Minibinder variants against Na(+)-translocating NADH-quinone reductase subunit A

The target is subunit A of the Na(+)-translocating NADH-quinone reductase from Limimaricola, or possibly one domain of it. The site consists mostly of loops, with short stretches of helix and strand, and is rich in proline and arginine.

Target sequence: MVRLEASDLPGLRPVACIEEGAEVVPGTPVMHDRARPEIRVVATVAGRVERVETGLGRRAVRVVIRPEGRAMAVPATAAGDTRDVMLAHGIWPDLRTRPFGRVPDPEARPKAILVNALDGAGVAAAQGAPRALGHGLRALCDLTEGPVILCQHGGVALIPAEGRIEIDTAAPRHDGMAFRLRRRCSVAHGGEVWILDVQSAIALGRLRGEGLFDTTRLVEIVAASGEVVGLHRMALGADLADAIEEAGWPRPVSRSLRRNESRIDPRHEPGPPSEQVLGPIVPVPALTATLPMRLRAIPLLRALQIGDAEAARRHGCLDLVEEDMRAASAICASGANYGALLRRVLDELEAGG

Starting binder sequence: MTFEEVLKELAEEVKKVIKEELPFLDDEEREYYFNKLLETIESLNWWIQNPPKDEEEQKKLVKEFEDYFNMLVEQVRYFRSLQ

Folding the sequences together gives this model.
């Protein structure tokens, strides 16, 4: 089963645009934002819609597809404006704004775009598709008047710099995108920057340079030891249960691949949601390492637990999104869901201006 | 050496990096690593006041702090080499 989650669309209010029993192919719209219907989630496999789950107010929760065949690249029309191509093919929702971590407004223009090539799956994908990466980065230049910056670890550049395409290799191998954002394109005084995963840039490049829509990505599966034990090609929404079982995780996890995921790590998988009784925050290095930021992790996590938005801002929450909090939630003895707590704080800060 | 003595010694090593290596970094990197190194000292002091009872847990914790500190030093020295 492939499960496409409405919660992968931060800041949007998705509704289903397809019915149970419908046949789908890669690219068939299944959900879209209520206010901006051009922002869509598309089927990532050929098959049949088995279930459309809705919540309060008839909002979409997820669309469940029974696959009929393997996920594979399919022919697609790649001509036209980059913005329209990304919207039509459901790539636009892979973009995240900084600050606030939203899917960008389709009419907005960022002052820069940072492309995340910091993980091993992204590096492997880039090494396997250098021409597609080049086409993707050139297409992204259409969305901004500023630079498009490929953020990688040190060593040989994955692609040559060209025009407004820049390569950032001059950072420690243990840093993250928040560090690169602060260094390259501060948002402290207004404007926004967009971050896109390198594998989404490659998918865009396959559309523009090859006329192929590739709904798959490479995903590293990590054992409890911290060792990468699998590299799998999967579609968004693919079931992770078999890969997790093969990797020998200490507890079973039943879920699907989420948007922008390329590394599945048991040390970073949160447990069940807490019942509102939070334990103390115990300051172990594993917890403080989950946030390799300029900020002290423990004060940030405390600010999030009490909902003190101004304290969280002082401790750097604007550099983060929910996905960055997954490891802290899994490791912290308090049992807090820091992704949810961060989202509440970010929403408050955005509303207050 | 006792658990307390090991953590106090590590805290002094962290203070030494702050004093002797961070001044050679650009302002942004200096602030960045100062906050991480300061948090390490505060965490070590917390554990000095709250030691685990089990000797194996003590050894594991010391190793975790040492590995984390060494990673931060590696990063500081990387940025220092770029100056």
């Amino acid at each position: 089963m492939v499960r496409l989650e409405a919660s992968d669309l931060p800041g949007l209010r998705p509704v289903a645009c397809i019915e149970e029993g419908a046949e789908v192919v890669p690219g068939t719209p299944v959900m879209h934002d209520r206010a901006r219907p051009e922002i869509r989630v598309v089927a990532t496999v050929a098959g049949r819609v088995e279930r459309v789950e809705t919540g309060l107010g008839r909002r979409a929760v997820r669309v469940v597809i029974r696959p009929e065949g393997r996920a594979m690249a399919v022919p697609a029309t790649a001509a036209g404006d980059t913005r329209d191509v990304m919207l039509a093919h459901g790539i636009w929702p892979d973009l995240r704004t900084r600050p606030f971590g939203r899917v960008p407004d389709p009419e907005a223009r960022p002052k820069a775009i940072l492309v995340n090539a910091l993980d091993g799956a992204g590096v492997a994908a880039a090494q396997g598709a250098p021409r597609a990466l080049g086409h993707g980065l050139r297409a992204l230049c259409d969305l901004t008047e500023g630079p498009v910056i490929l953020c990688q670890h040190g060593g040989v550049a994955l692609i040559p710099a060209e025009g407004r395409i820049e390569i950032d290799t001059a950072a420690p191998r243990h840093d993250g995108m928040a560090f690169r954002l602060r260094r390259r394109c501060s948002v402290a005084h207004g404007g926004e920057v967009w971050i896109l995963d390198v594998q989404s840039a490659i998918a865009l490049g396959r559309l523009r340079g090859e006329g192929l829509f590739d709904t798959t990505r490479l995903v590293e599966i990590v054992a409890a030891s911290g060792e990468v034990v699998g590299l799998h090609r999967m579609a968004l929404g693919a079931d992770l249960a078999d890969a997790i079982e093969e990797a020998g995780w200490p507890r079973p996890v039943s879920r699907s691949l989420r948007r922008n995921e390329s590394r599945i790590d048991p040390r970073h998988e949160p447990g069940p949601p807490s019942e509102q009784v939070l334990g103390p925050i115990v300051p172990v290095p594993a917890l403080t390492a989950t946030l390799p930021m300029r900020l002290r992790a423990i004060p940030l996590l405390r600010a999030l637990q009490i909902g003190d938005a101004e304290a969280a801002r002082r401790h750097g929450c604007l550099d983060l999104v929910e996905e960055d909090m997954r490891a802290a939630s899994a490791i912290c003895a308090s049992g807090a869901n820091y992704g949810a707590l961060l989202r509440r704080v970010l929403d408050e800060l955005e509303a207050g201006g | 050496m006792t658990f307390e003595e090991v953590l106090k010694e590590l805290a002094e090593e962290v203070k030494k990096v702050i004093k002797e290596e961070l001044p050679f970094l650009d302002d942004e990197e200096r602030e960045y690593y100062f906050n991480k190194l300061l948090e390490t000292i505060e965490s070590l002091n917390w554990w000095i006041q709250n030691p685990p009872k089990d000797e194996e847990e003590q050894k594991k914790l010391v190793k975790e702090f040492e590995d984390y500190f060494n990673m931060l030093v590696e990063q500081v020295r990387y940025f220092r080499s770029l100056q």

The 83-residue binder meets the target mainly through its second and third helices. Every structure and binding outcome here is computed, not measured. Each design mutates the incumbent, the best binder so far, and is compared with it.

1. What happens on changing Lys36 to Met in the binder's second helix? Prediction: The design ranks lower, and the starting binder remains the incumbent. Lys36 hydrogen-bonds to the backbone of target Leu291 and Leu295 and rests against Met293. The mutant cannot be placed reliably on the target, so its contacts are unknown, but methionine's inability to donate those bonds is a likely cause.

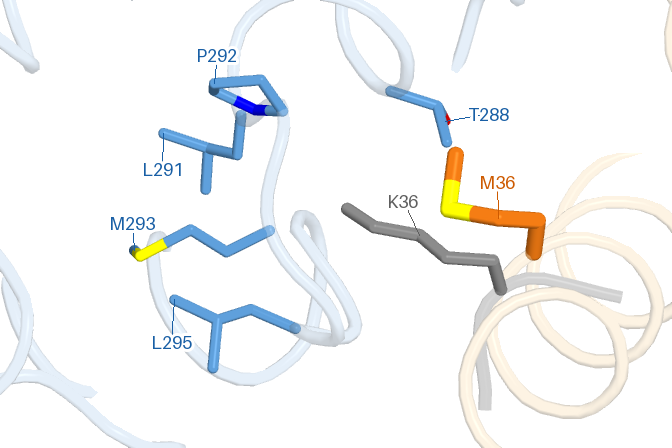
Lys36 to Met, with the old side chain gray, the new one orange, and target residues including Leu291, Met293 and Leu295 blue. Here and below, any dashes link polar atoms that lie close in one sampled model; the text counts only contacts that most of the models share.

2. How do Glu39 to Phe and Tyr68 to Glu fare together? Prediction: Computed binding goes down, and neither is kept. Glu39, in the second helix, hydrogen-bonds to the backbone of target Ala297 and Ile298, while Tyr68, in the third, lies against target Pro285. No dependable bound structure emerges for the mutant. Losing either the hydrogen-bond acceptor or the ring against proline could be responsible.

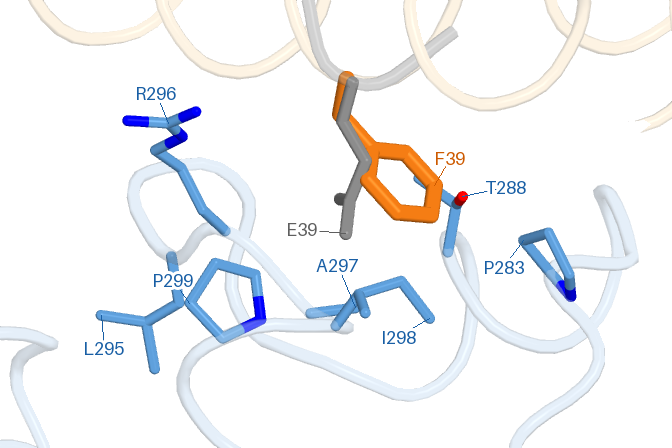
Glu39 to Phe, with target Thr288, Arg296, Ala297 and Ile298.

3. What does Phe79 to Tyr do in the third helix? Prediction: It brings a large predicted gain, and this design becomes the incumbent. Phe79 touches target Pro172, whereas tyrosine lies against Ala170 and Ala171 and hydrogen-bonds to Arg180 and the Ala171 backbone. Elsewhere, binder Glu29 gains a salt bridge to target Arg183. The added hydroxyl probably anchors the ring among the polar groups here.

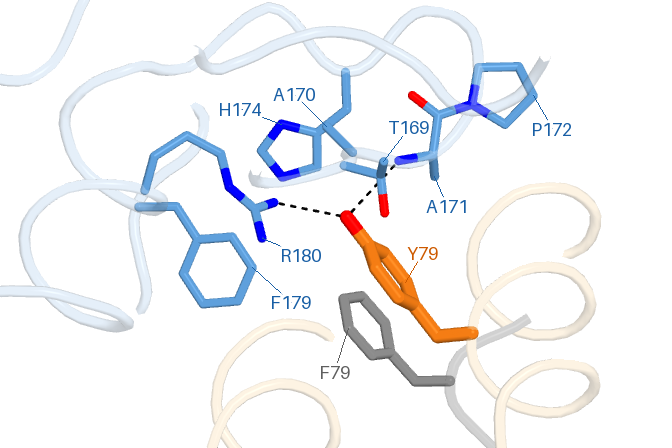
Phe79 to Tyr, with target Ala170, Ala171, Pro172 and Arg180.

4. What about Glu28 to Asn, in the second helix, with Tyr79 to Ile? Prediction: The pair is predicted to bind worse and is dropped. Ile79 only grazes target Pro172, giving up the tyrosine's packing and hydrogen bonds. Binder position 28 makes little contact before or after, so position 79 is the likelier cause, though the two effects are not separated.

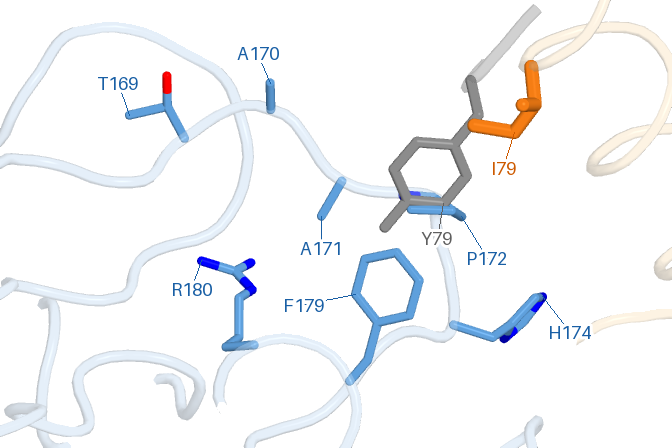
Tyr79 to Ile, with target Ala170, Ala171, Pro172 and Arg180.

5. How does Asn35 to Ser, in the second helix, compare? Prediction: It ranks lower, so Asn35 stays. Asparagine sits against target Arg294 and Leu295 and hydrogen-bonds to the Arg294 backbone. Serine merely brushes Arg294 and Arg296, suggesting that it is polar enough but too short for this loop.

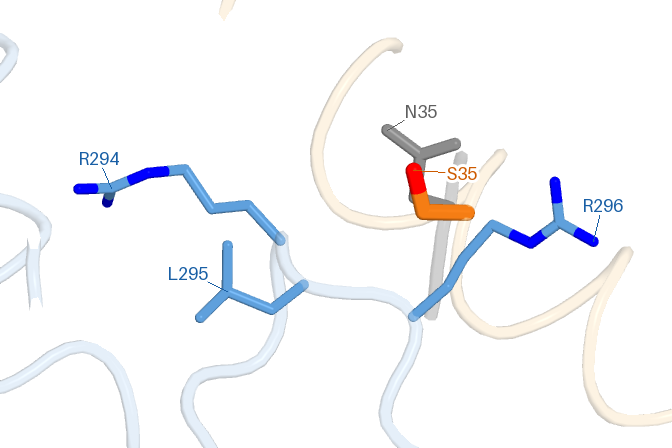
Asn35 to Ser, with target Arg294, Leu295 and Arg296.

6. What follows from Lys36 to Trp? Prediction: The result is a large predicted loss, and the incumbent stands. In that incumbent, Lys36 hydrogen-bonds to the backbone of target Thr288 and Leu291. Tryptophan instead spreads over Thr288, Ala289, Pro292 and Met293 and bonds to the Met293 backbone, while binder Glu29 loses its salt bridge to target Arg183. As with methionine, a more hydrophobic side chain seems a poor substitute for an amine among backbone carbonyls.

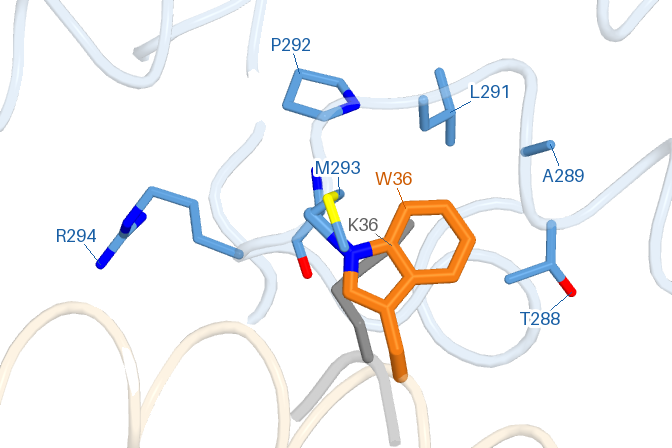
Lys36 to Trp, with target Thr288, Ala289, Leu291, Pro292 and Met293.

7. What is the effect of Met71 to Arg in the third helix? Prediction: Computed binding goes down sharply, and Met71 is retained. Methionine lies against target Arg173, but the new arginine finds no lasting partner, and binder Glu29 and Tyr32 lose contact with target Phe179. Repulsion from the positively charged target Arg173 is a plausible reason.

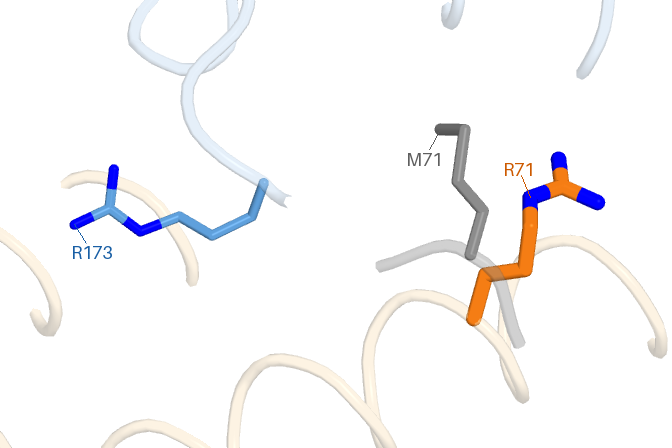
Met71 to Arg, with target Arg173.

8. What comes of Asp26 to Ser, in a binder loop, with Tyr32 to Glu, in the second helix? Prediction: The design is predicted to bind better, and both mutations enter the incumbent. Ser26 gives up the aspartate's salt bridge to target Arg183, but binder Glu31 now pairs with that arginine instead of Arg294, and binder Glu28 bonds to the Arg183 backbone. Position 32 trades target Phe179 and Pro292 for Arg294 while keeping Met293. The rearranged acids may suit this basic surface better, but neither mutation can be credited alone.

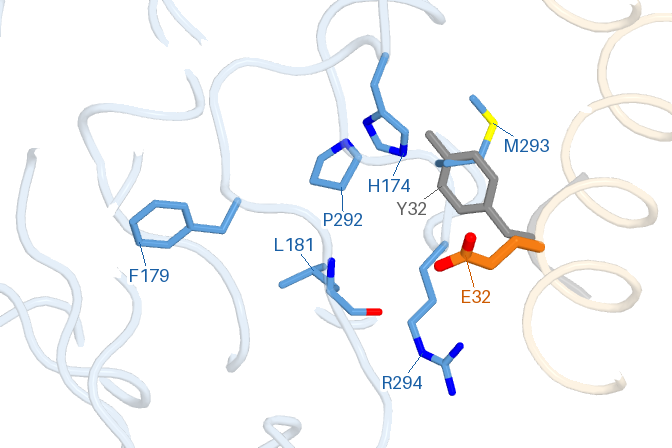
Tyr32 to Glu, with target Phe179, Pro292, Met293 and Arg294.

9. How does Trp47 to Phe fare in the second helix? Prediction: Computed binding goes up, making this the incumbent. Tryptophan touches target Val282 and hydrogen-bonds to the Pro283 backbone. Phenylalanine lies along Val282, Pro283 and Val284, and binder Ser43 takes over the bond to Pro283. The smaller ring appears to fit this nonpolar stretch more closely.

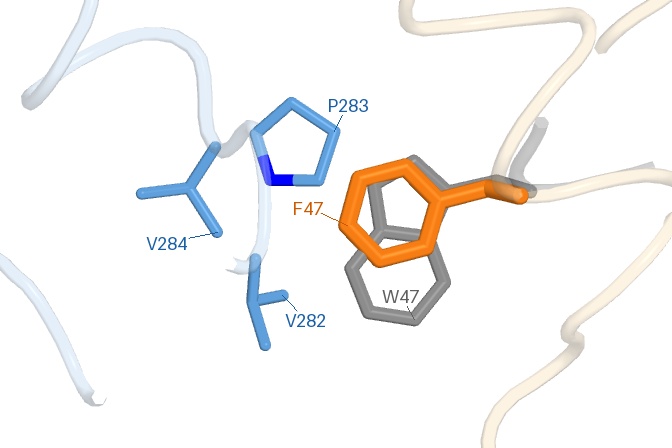
Trp47 to Phe, with target Val282, Pro283 and Val284.

10. What happens with Asp27 to Phe, in the second helix, and Tyr78 to His, in the third? Prediction: The design is less likely to bind, by the model, and is set aside. Phe27 makes fuller contact with target Arg183 than aspartate does, and His78 keeps the tyrosine's partners, target Ala171 and Pro172. Binder Gln75 loses touch with target Met177, but the contacts do not clearly explain the result.

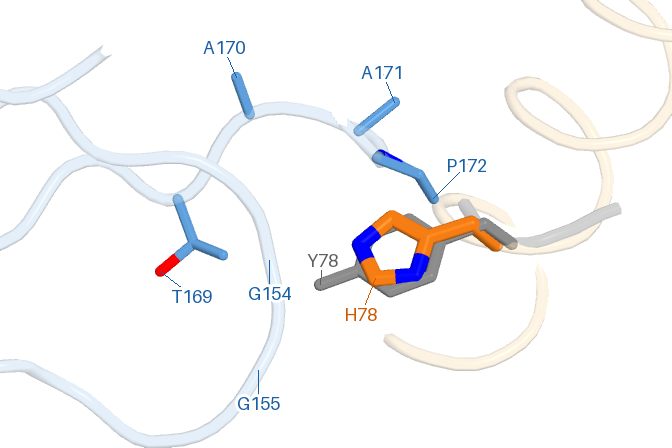
Tyr78 to His, with target Ala171 and Pro172.

11. What does Glu29 to Lys do in the second helix? Prediction: It gives a predicted loss, so Glu29 stays. In the incumbent, this glutamate forms a salt bridge with target Arg180. Lysine makes no stable contact, and binder Glu32 also loses its bridge to Arg180. Reversing the charge probably disrupts the acidic cluster around that arginine.

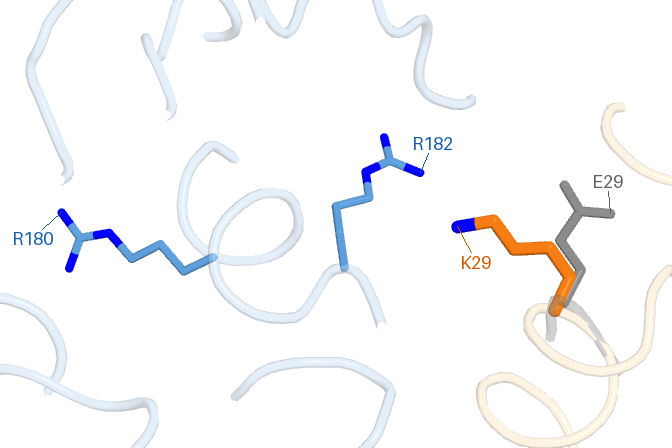
Glu29 to Lys, with target Arg180 and Arg182.

12. Where does Tyr79 to Arg rank? Prediction: It ranks far lower, and tyrosine is kept. Arginine forms a salt bridge with target Asp175 but forfeits the packing on Ala170, Ala171 and Arg180 and the bond to the Ala171 backbone. Binder Glu29 and Glu31 also lose their bridges to target Arg180 and Arg183. The new ion pair apparently cannot make up for a well-seated tyrosine.

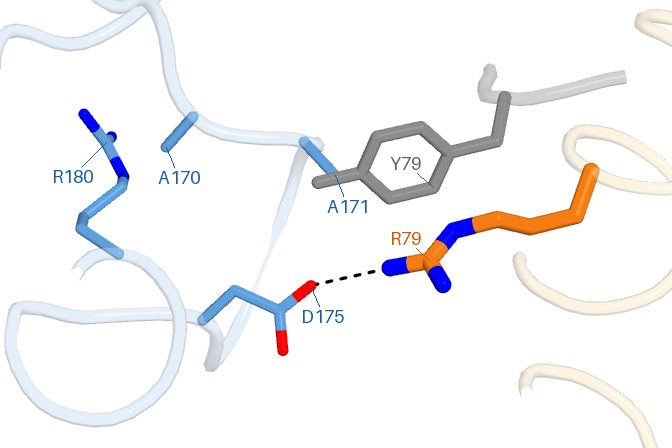
Tyr79 to Arg, with target Ala170, Ala171, Asp175 and Arg180.

13. What about Phe47 to Leu with Glu64 to Val, the latter in the third helix? Prediction: The design is predicted to bind much worse, and neither mutation is carried forward. Leu47 loses the ring's hold on target Val282, Pro283 and Val284, while Val64 settles against target Pro285, which glutamate only skims. The missing ring is the likelier cause, although the pairing leaves that unproven.

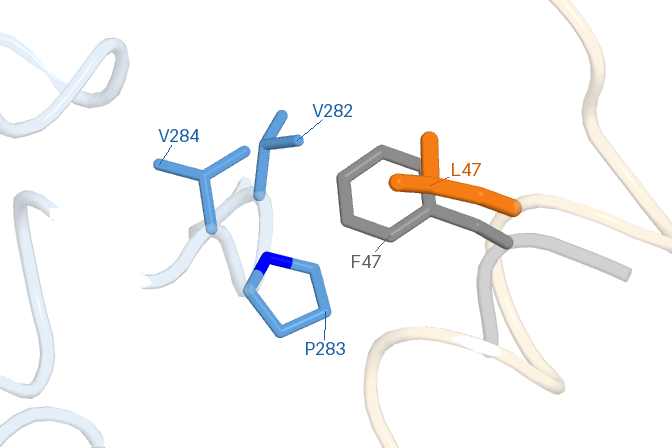
Phe47 to Leu, with target Val282, Pro283 and Val284.

14. How does Met71 to Leu compare? Prediction: Computed binding is essentially unchanged, and the incumbent keeps methionine. Both side chains rest against target His174 and Met177. Taken with the arginine result, this suggests that the position accepts uncharged, nonpolar side chains of similar size.

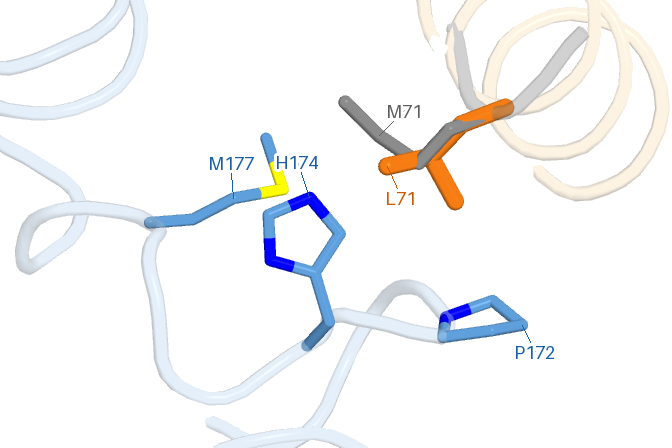
Met71 to Leu, with target Pro172, His174 and Met177.

15. What follows from Leu61 to Tyr and Phe65 to Tyr, both in the third helix? Prediction: There is a large predicted loss, and the incumbent holds. Tyr61 makes firmer contact with target Val284 than leucine does, and Tyr65 stays on target Pro285 while adding a bond to the Pro283 backbone. Binder Ser43 loses its own bond to that backbone, and binder Met71 leaves target His174. The larger side chains may crowd the site and shift the binder, but their separate effects are unknown.

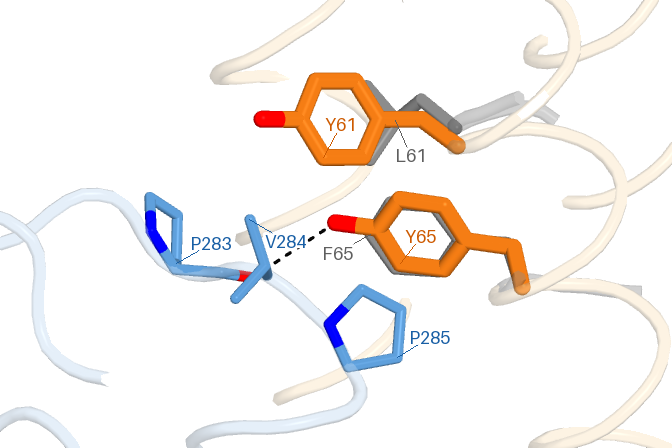
Phe65 to Tyr and Leu61 to Tyr, with target Pro283, Val284 and Pro285.

Design 9 is the best overall, carrying Asp26 to Ser, Tyr32 to Glu, Trp47 to Phe and Phe79 to Tyr. It ranks far higher than the start, and its interface is predicted with confidence.

Final binder sequence: MTFEEVLKELAEEVKKVIKEELPFLSDEEREEYFNKLLETIESLNWFIQNPPKDEEEQKKLVKEFEDYFNMLVEQVRYYRSLQ

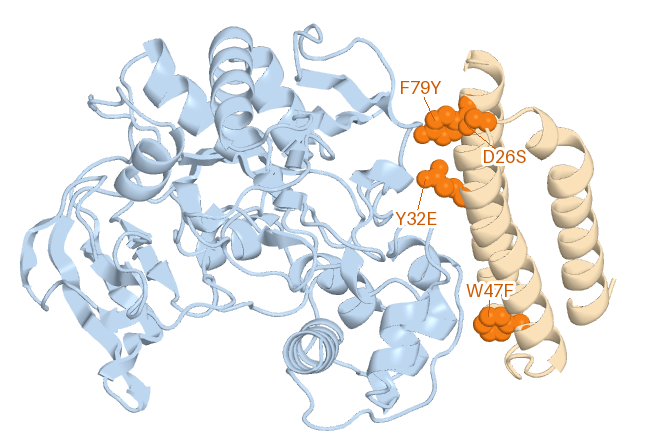
The final complex, with the target pale blue, the binder pale orange, and side chains that differ from the start as orange spheres.

What does this target want from a binder? The predictions favor side chains that reach its exposed backbone: Lys36 for target Thr288, Leu291 and Leu295, and Tyr79 for target Ala171. Binder Glu39 probably does the same job at target Ala297 and Ile298, though it is never varied alone. At binder position 35, asparagine is favored over serine.

Along the target stretch from Val282 to Pro285, the predictions favor aromatic packing, with Phe47 preferred to tryptophan and joined by binder Trp46, Phe65 and Tyr68. Binder position 71 takes methionine or leucine. Near target Arg180 and Arg183, the favored design presents glutamates at positions 28, 29, 31 and 32.

The predictions argue against positive charge at binder positions 29, 71 and 79, and against hydrophobic replacements for Lys36. With less certainty about which mutation is to blame, they also disfavor leucine at 47 and tyrosines at 61 and 65. An added contact is no guarantee of a predicted gain, especially when existing hydrogen bonds or salt bridges are lost along with it.